Substitutions in a minibinder against a MarR family protein

The target was a MarR family protein from Eubacteriales.

Target sequence: MPMPEHIGIYINAASKHIRRHLDSIFYEYEHLTGTQACVLGEISHADQEGWPYYQKNIEHHFGMRRSSANSLISSMEQNGYLTRAPVKEDARLKRLVLTEKGQKTSNNIKQRLDDFEASLSALYTTEEQAELLSLLKRLIDQVPDPKCTSCSNSTHQERM

Starting binder sequence: GEAERRLRELEAEILEAAQEIDRAAEEKDLASFLRARERFRRAMEEANLLAMREDLSFSPLFSKAQFIYRRGLALMEQVLREARRRQ

A model of the two together, with the target as the first chain:
Amino acid sequence: MPMPEHIGIYINAASKHIRRHLDSIFYEYEHLTGTQACVLGEISHADQEGWPYYQKNIEHHFGMRRSSANSLISSMEQNGYLTRAPVKEDARLKRLVLTEKGQKTSNNIKQRLDDFEASLSALYTTEEQAELLSLLKRLIDQVPDPKCTSCSNSTHQERM
Amino acid sequence: GEAERRLRELEAEILEAAQEIDRAAEEKDLASFLRARERFRRAMEEANLLAMREDLSFSPLFSKAQFIYRRGLALMEQVLREARRRQ
């Protein structure tokens, strides 16, 4: 059956295709969920830039409860990807540090993501790539995340 | 509170450092770029520690600063790559 020529439908379909390829990179090659791969990437980025990354950053980044973040990080620690170190400034905080295995896994994932991006880029000429990026950036910039609009205090007070 | 006001001050410093990074990359000024990057790094470390200790959320200003920072890094890398190619 033909799909209607709607921008949103085609973007959503493309997003689902890309997501499945990303999940394959994480799961089939490295045996990680997308969330676990993201955690590795966040810690690796912080390390490269020279600032510490805390377990509590995971809670904020993913909007998850402390118990869920603790279970995720404990599993990754048990599997040898990272360790938790106490923080002298505040004993309630745990700093996340990649192990050698964690760093290698993060590097492997990065390489496969770069290869996948290259395969996407190969679908288009240089001019087509530039135009596509420009159009997608406009869409992201101008279609607001509806969750952010719900933060208005005046709107919330009126509904009490 | 006092912690939230301090975090907002740090976010402003992070944004200022990011803008300096971006400007230095545009001007091909490596010395200024490196100084601003170290300023950015120190402010980021302090802001993240404070926010996590006090269970505070970063404002949209923080996201803007991170975007400008990444853009400035990419621009300076391009500048340095082009300089090497001309040798």

All structures and binding effects described here were inferred by computation, and none was observed in an experiment.

The first variant made Y69F in helix 3 of the starting binder, where the tyrosine had hydrogen-bonded to target E49 and rested against target E49 and W51. The result was a predicted gain. F69 stayed against target E49, the binder shifted, binder M52 gained a backbone hydrogen bond to target K56, and binder F40 left target W51. The hydroxyl was evidently dispensable, and removing it may have let the binder settle differently. This variant became the parent, the design on which further substitutions were made.

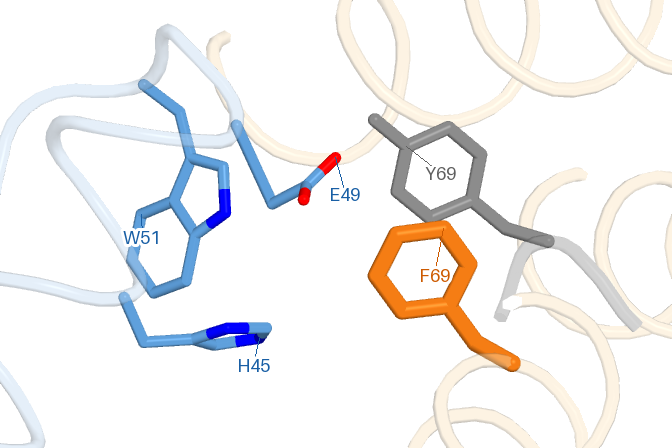
Binder Y69F with target H45, E49 and W51, showing the old side chain in gray, the new one in orange and target residues in blue. These views use one predicted model apiece and draw its polar contacts as dashes; a bond that most other predictions lack is treated as absent in the text.

N48Y changed a helix 2 asparagine that touched target W51 and Y54 and hydrogen-bonded to target N57 and the backbone of target P52. The modelled interface deteriorated sharply. The binder could not be placed reliably, perhaps because a large ring could not reproduce the bonding geometry of a short amide.

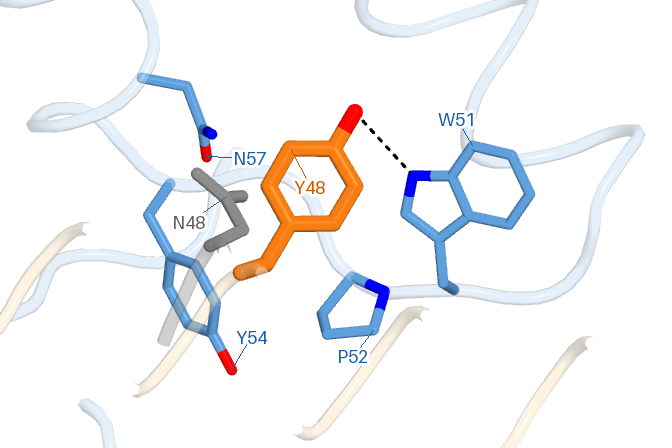
Binder N48Y with target W51, P52, Y54 and N57.

R37A shortened a helix 2 arginine that formed a salt bridge with target E49. Predicted binding was essentially unchanged, and the parent was kept. A37 made no lasting contact with the target, so the salt bridge appeared to contribute little.

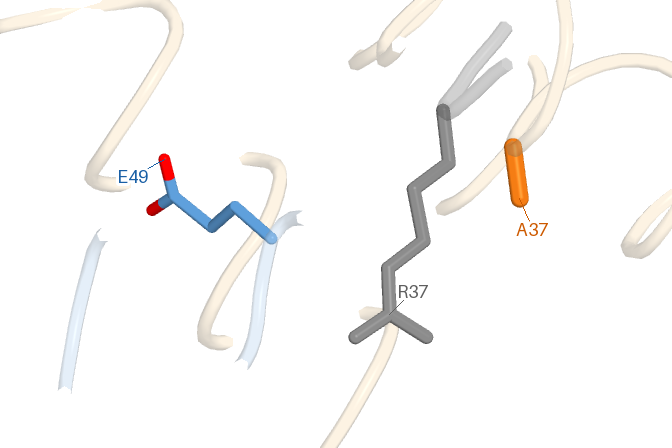
Binder R37A beside target E49.

N48W put tryptophan in place of the asparagine that bonded to target P52 and N57 and lay against target W51 and Y54. A large predicted loss followed. No dependable binding arrangement emerged. As with tyrosine, added bulk and the missing amide were plausible causes.

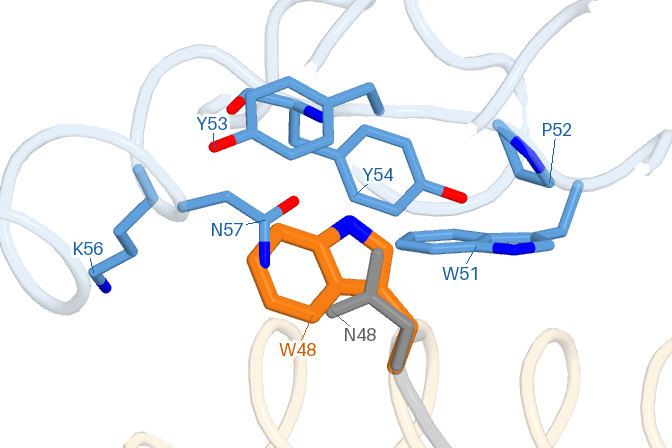
Binder N48W, overlaid on the parent's pose, with target W51, P52, Y53, Y54, K56 and N57.

R53K altered a helix 2 arginine that lay against target D90 and made a backbone hydrogen bond to target R92. The modelled interface held about level, and the substitution was not adopted. Lysine preserved these interactions, suggesting that either long, positively charged side chain could serve.

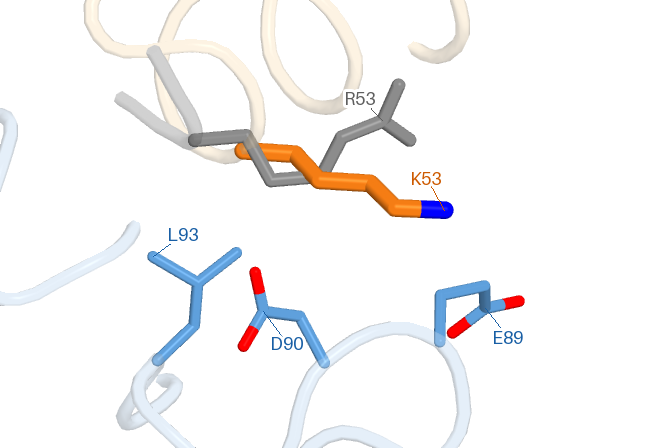
Binder R53K with target E89, D90 and L93.

M44F/M52L/L56F changed helix 2 and the loop after it. Binder M44 had touched target W51, while binder M52 had lain among target Y54, K56, N57, H60 and L93, and binder L56 had grazed target H60. The combination brought a large predicted loss. F44 and L52 kept their predecessors' partners, and F56 found no stable one. The binder moved, bringing its F40, R41 and F69 against target W51, while its N48 lost the bond to target P52 and the contact with target Y54. Disturbing N48 may have outweighed the added packing, but no single substitution could be blamed.

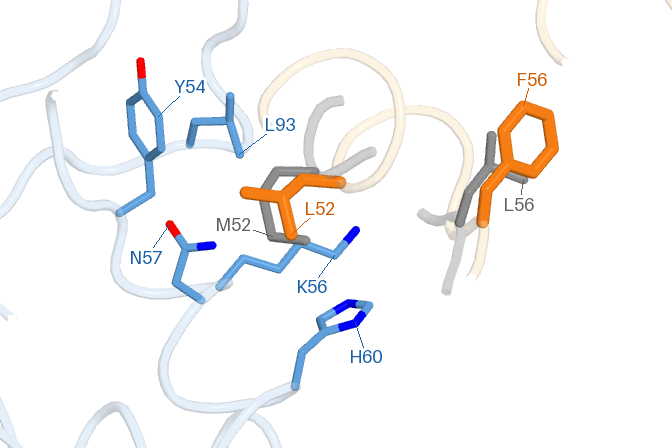
Binder M52L/L56F with target Y54, K56, N57, H60 and L93.

N48H placed histidine at the binder position linked by hydrogen bonds to target P52 and N57. The modelled interface deteriorated greatly. H48 retained only the contact with target W51, and in the shifted complex binder R70 came away from target H45. Even a smaller, polar ring had failed to replace asparagine, which pointed to a need for the amide's particular reach and its paired donor and acceptor.

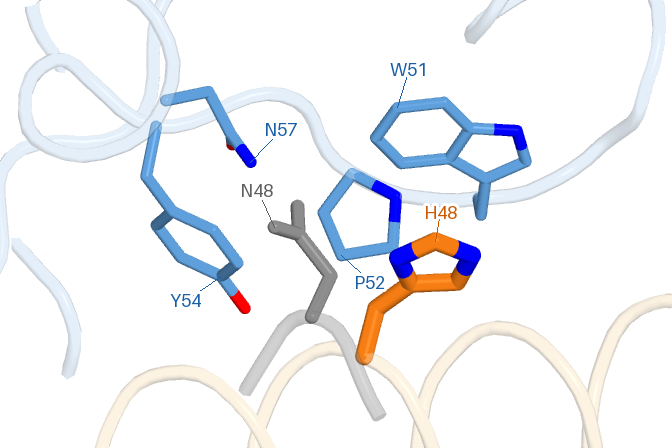
Binder N48H with target W51, P52, Y54 and N57.

In R37Y, tyrosine replaced the arginine paired with target E49. The predicted loss was large. Y37 only brushed target E49 and W51, and the binder changed position. Since alanine had removed the same salt bridge without cost, the likelier cause was a rigid ring unsettling the fit.

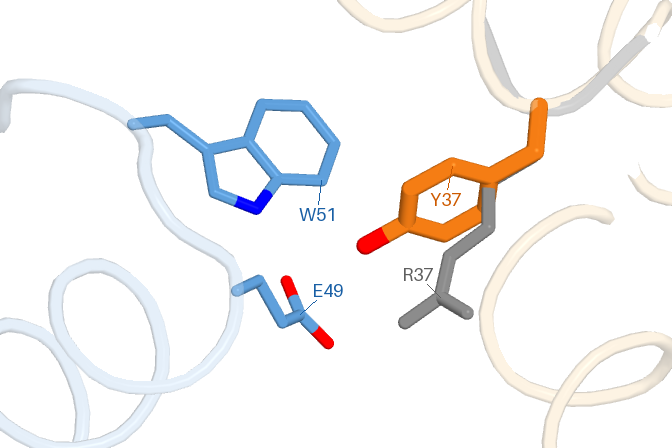
Binder R37Y with target E49 and W51, the parent overlaid on the variant's pose.

E45S/R53F/F69Y changed binder E45, which touched target P52, binder R53, which met target D90 and R92, and binder F69, which lay on target E49. The modelled interface deteriorated severely, leaving no trustworthy placement from which to read contacts. Undoing Y69F may have contributed, but its effect could not be separated from those of the helix 2 substitutions. The parent still carried Y69F alone.

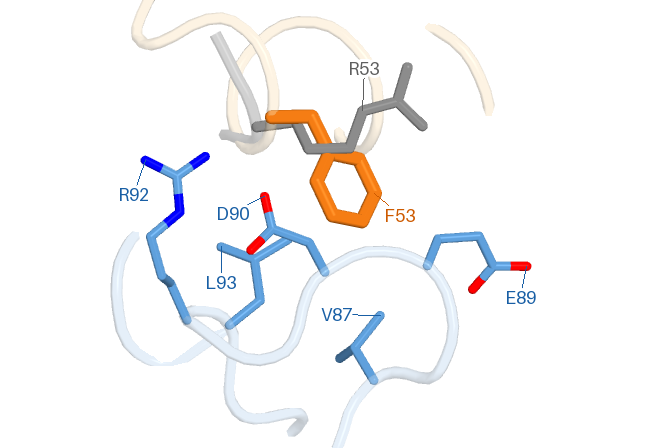
Binder R53F, overlaid on the parent's pose, with target V87, E89, D90, R92 and L93.

M44I exchanged the helix 2 methionine resting on target W51 for isoleucine. The modelled interface improved. I44 kept that contact, and a shift brought binder F40 and R41 against the same tryptophan. Binder D55 gained a salt bridge with target R66, while binder M52 lost its backbone bond to target K56 and its contacts with target N57 and H60. The shorter, branched side chain may have let helix 2 fit more closely around target W51. Y69F/M44I became the parent.

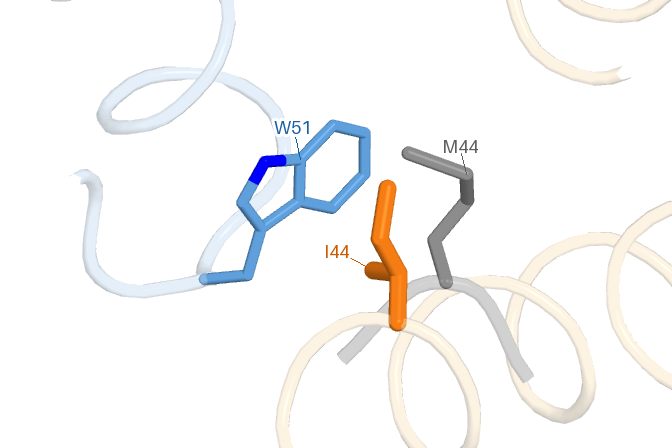
Binder M44I beside target W51.

R41S/E45G/F62I spanned helices 2 and 3. Binder R41 had lain along target E49, G50 and W51 and bonded to the G50 backbone, binder E45 had touched target P52, and binder F62 had touched target H60. There was a large predicted loss, and the binder's position became uncertain. Smaller side chains probably removed useful packing, and glycine may have weakened helix 2, though these effects were not isolated.

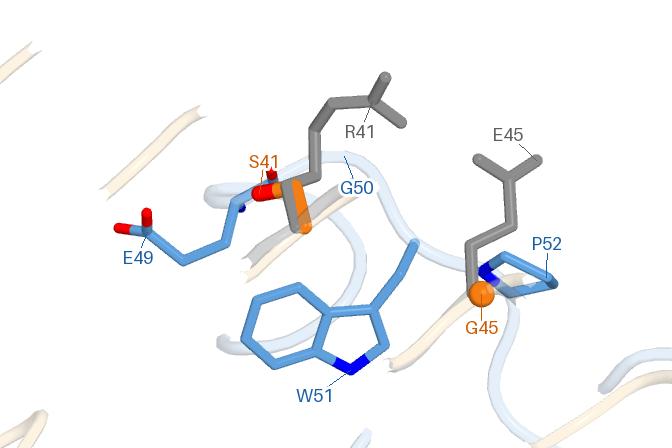
Binder R41S/E45G, overlaid on the parent's pose, with target E49, G50, W51 and P52.

R41E/N48H/P60A replaced the binder arginine beside target E49, G50 and W51, the asparagine bonded to target P52 and N57, and a helix 3 proline with no consistent target contact. The modelled interface deteriorated sharply, with no reliable arrangement of the complex. N48H had already been damaging in an earlier parent and might have sufficed here. A glutamate near target E49 could have added charge repulsion.

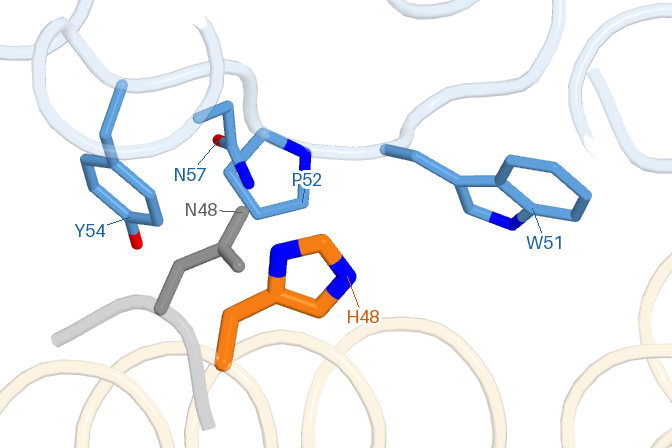
Binder N48H among target W51, P52, Y54 and N57.

R41Q changed only the arginine that ran along target E49, G50 and W51 and bonded to the G50 backbone. It produced a large predicted loss. Q41 bonded to the backbone of target E49 instead and lacked the arginine's packing. Binder R37 lost its salt bridge, binder F40 left target W51, and binder N48 lost its bond to target P52. New hydrogen bonds from binder E45 to target Y54 and from the backbone of binder L56 to target K56 did not compensate. The long arginine seemed to help hold its neighbors in register.

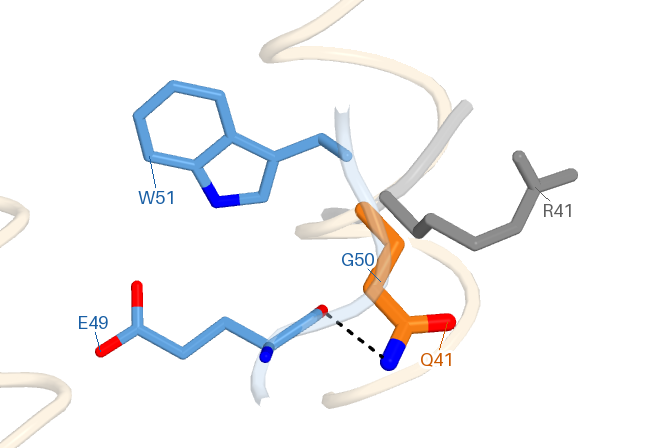
Binder R41Q with target E49, G50 and W51.

F58L altered a loop phenylalanine that sat against target K56 and H60. The modelled interface deteriorated greatly, and the variant could not be docked with any certainty. Hydrophobic character alone was apparently insufficient. A broad, flat ring may have suited the target's lysine chain and histidine ring better than leucine did.

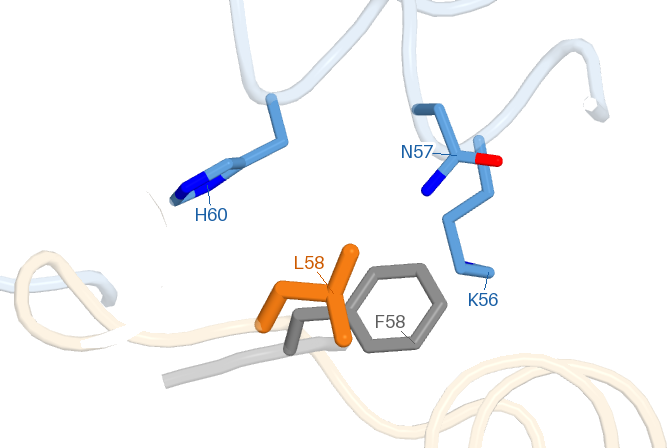
Binder F58L with target K56, N57 and H60.

Q19E introduced a negative charge in helix 1, at a glutamine with no persistent target contact. The outcome was a predicted loss. E19 likewise had no regular partner. Elsewhere, binder R41 lost its bond to target G50, while binder L56 gained a backbone bond to target K56 and binder L73 met target E49. These indirect changes did not clearly explain the result.

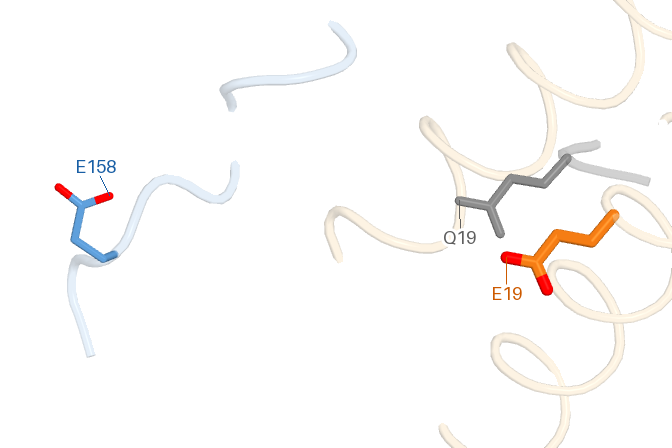
Binder Q19E with target E158.

L56V trimmed a loop leucine that only grazed target K56. Predicted binding stayed about the same. Valine made a similarly faint contact, binder F58 reached target N57, and binder R70 lost a hydrogen bond to target H45. The leucine seemed to offer little that valine could not, and the parent remained Y69F/M44I.

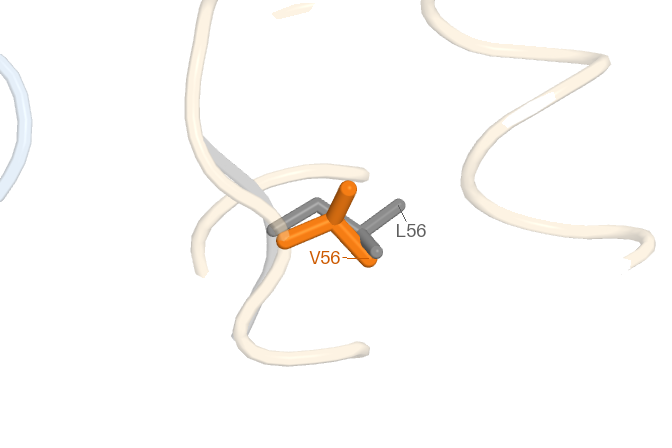
Binder L56V, with no target residue near enough to be drawn.

R37Q/M52W/F62Y changed the binder arginine paired with target E49, the methionine lying against target Y54, K56 and L93, and the phenylalanine touching target H60. A large predicted loss resulted, without a credible placement of the binder. Because the R37 salt bridge had earlier been dispensable, crowding by W52 or by the hydroxyl of Y62 was a reasonable suspicion, but none of these substitutions was tried alone.

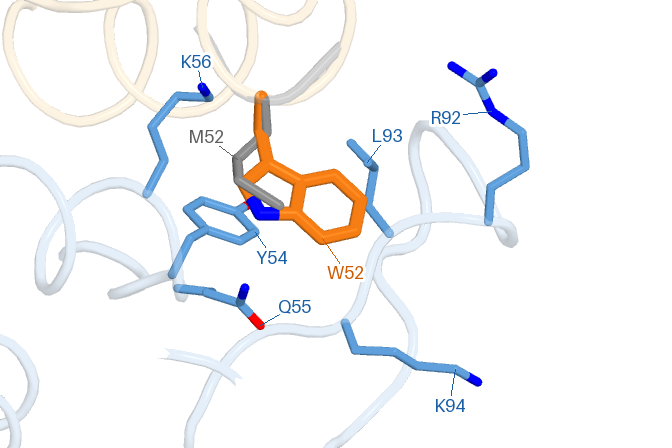
Binder M52W, overlaid on the parent's pose, with target Y54, Q55, K56, R92, L93 and K94.

I21A/M52E/L56V replaced a helix 1 isoleucine with no stable target contact, the methionine beside target Y54, K56 and L93, and the loop leucine that brushed target K56. The modelled interface improved, and the substitutions were kept. E52 stayed against target Y54 and hydrogen-bonded to the backbone of target K56, while A21 and V56 engaged the target no more than their predecessors had. Binder R53 traded a salt bridge with target D90 for contact with target L93, and binder F58 reached target N57. Binder F69 left target H45, and binder D55 came near the like-charged target E59. The new hydrogen bond may have helped, and L56V alone had been neutral, but the predicted gain could be assigned only to the combination.

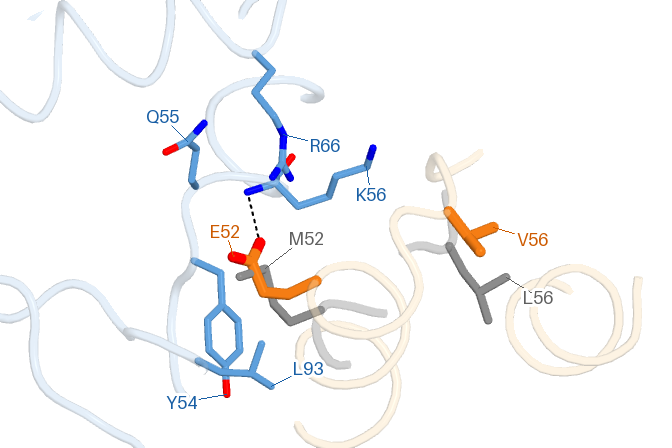
Binder M52E/L56V with target Y54, Q55, K56, R66 and L93.

The best design overall was this variant, which carried I21A/M44I/M52E/L56V/Y69F. It showed a large predicted gain over the starting binder, and its interface was modelled with confidence.

Final binder sequence: GEAERRLRELEAEILEAAQEADRAAEEKDLASFLRARERFRRAIEEANLLAEREDVSFSPLFSKAQFIFRRGLALMEQVLREARRRQ

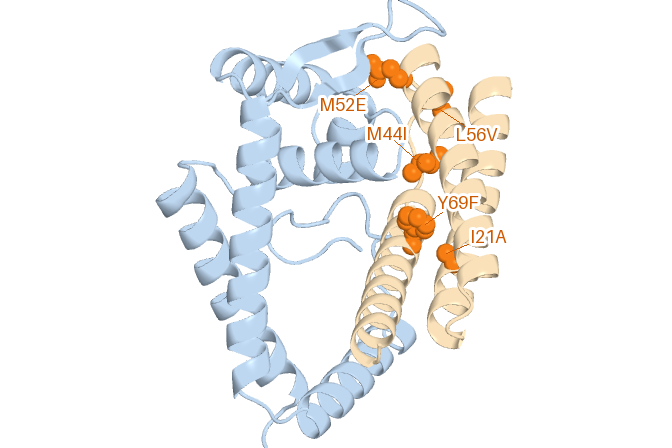
The whole final complex, with the target in pale blue, the binder in pale orange and the side chains of I21A/M44I/M52E/L56V/Y69F as orange spheres.

The predictions favored a binder whose helix 2 fitted closely along the target from E49 to N57. The clearest preferences were for asparagine at binder position 48, bonding to target N57 and the P52 backbone, and arginine at position 41, lying along target E49, G50 and W51. Isoleucine was preferred to methionine at position 44, where it joined binder F40 and R41 around target W51. Beyond that helix, the predictions favored phenylalanine over leucine at binder position 58, against target K56, N57 and H60, and over tyrosine at position 69, against target E49 and W51. Glutamate at binder position 52 was supported only as part of a combination.

The models tolerated binder R37A, R53K and L56V, so those positions offered some freedom. They argued against rings at binder position 48, tyrosine at 37, shorter side chains at 41 or 58 and, less strongly, glutamate at 19. Added contacts elsewhere did not rescue predicted binding in variants where binder N48 lost its hold on the target backbone.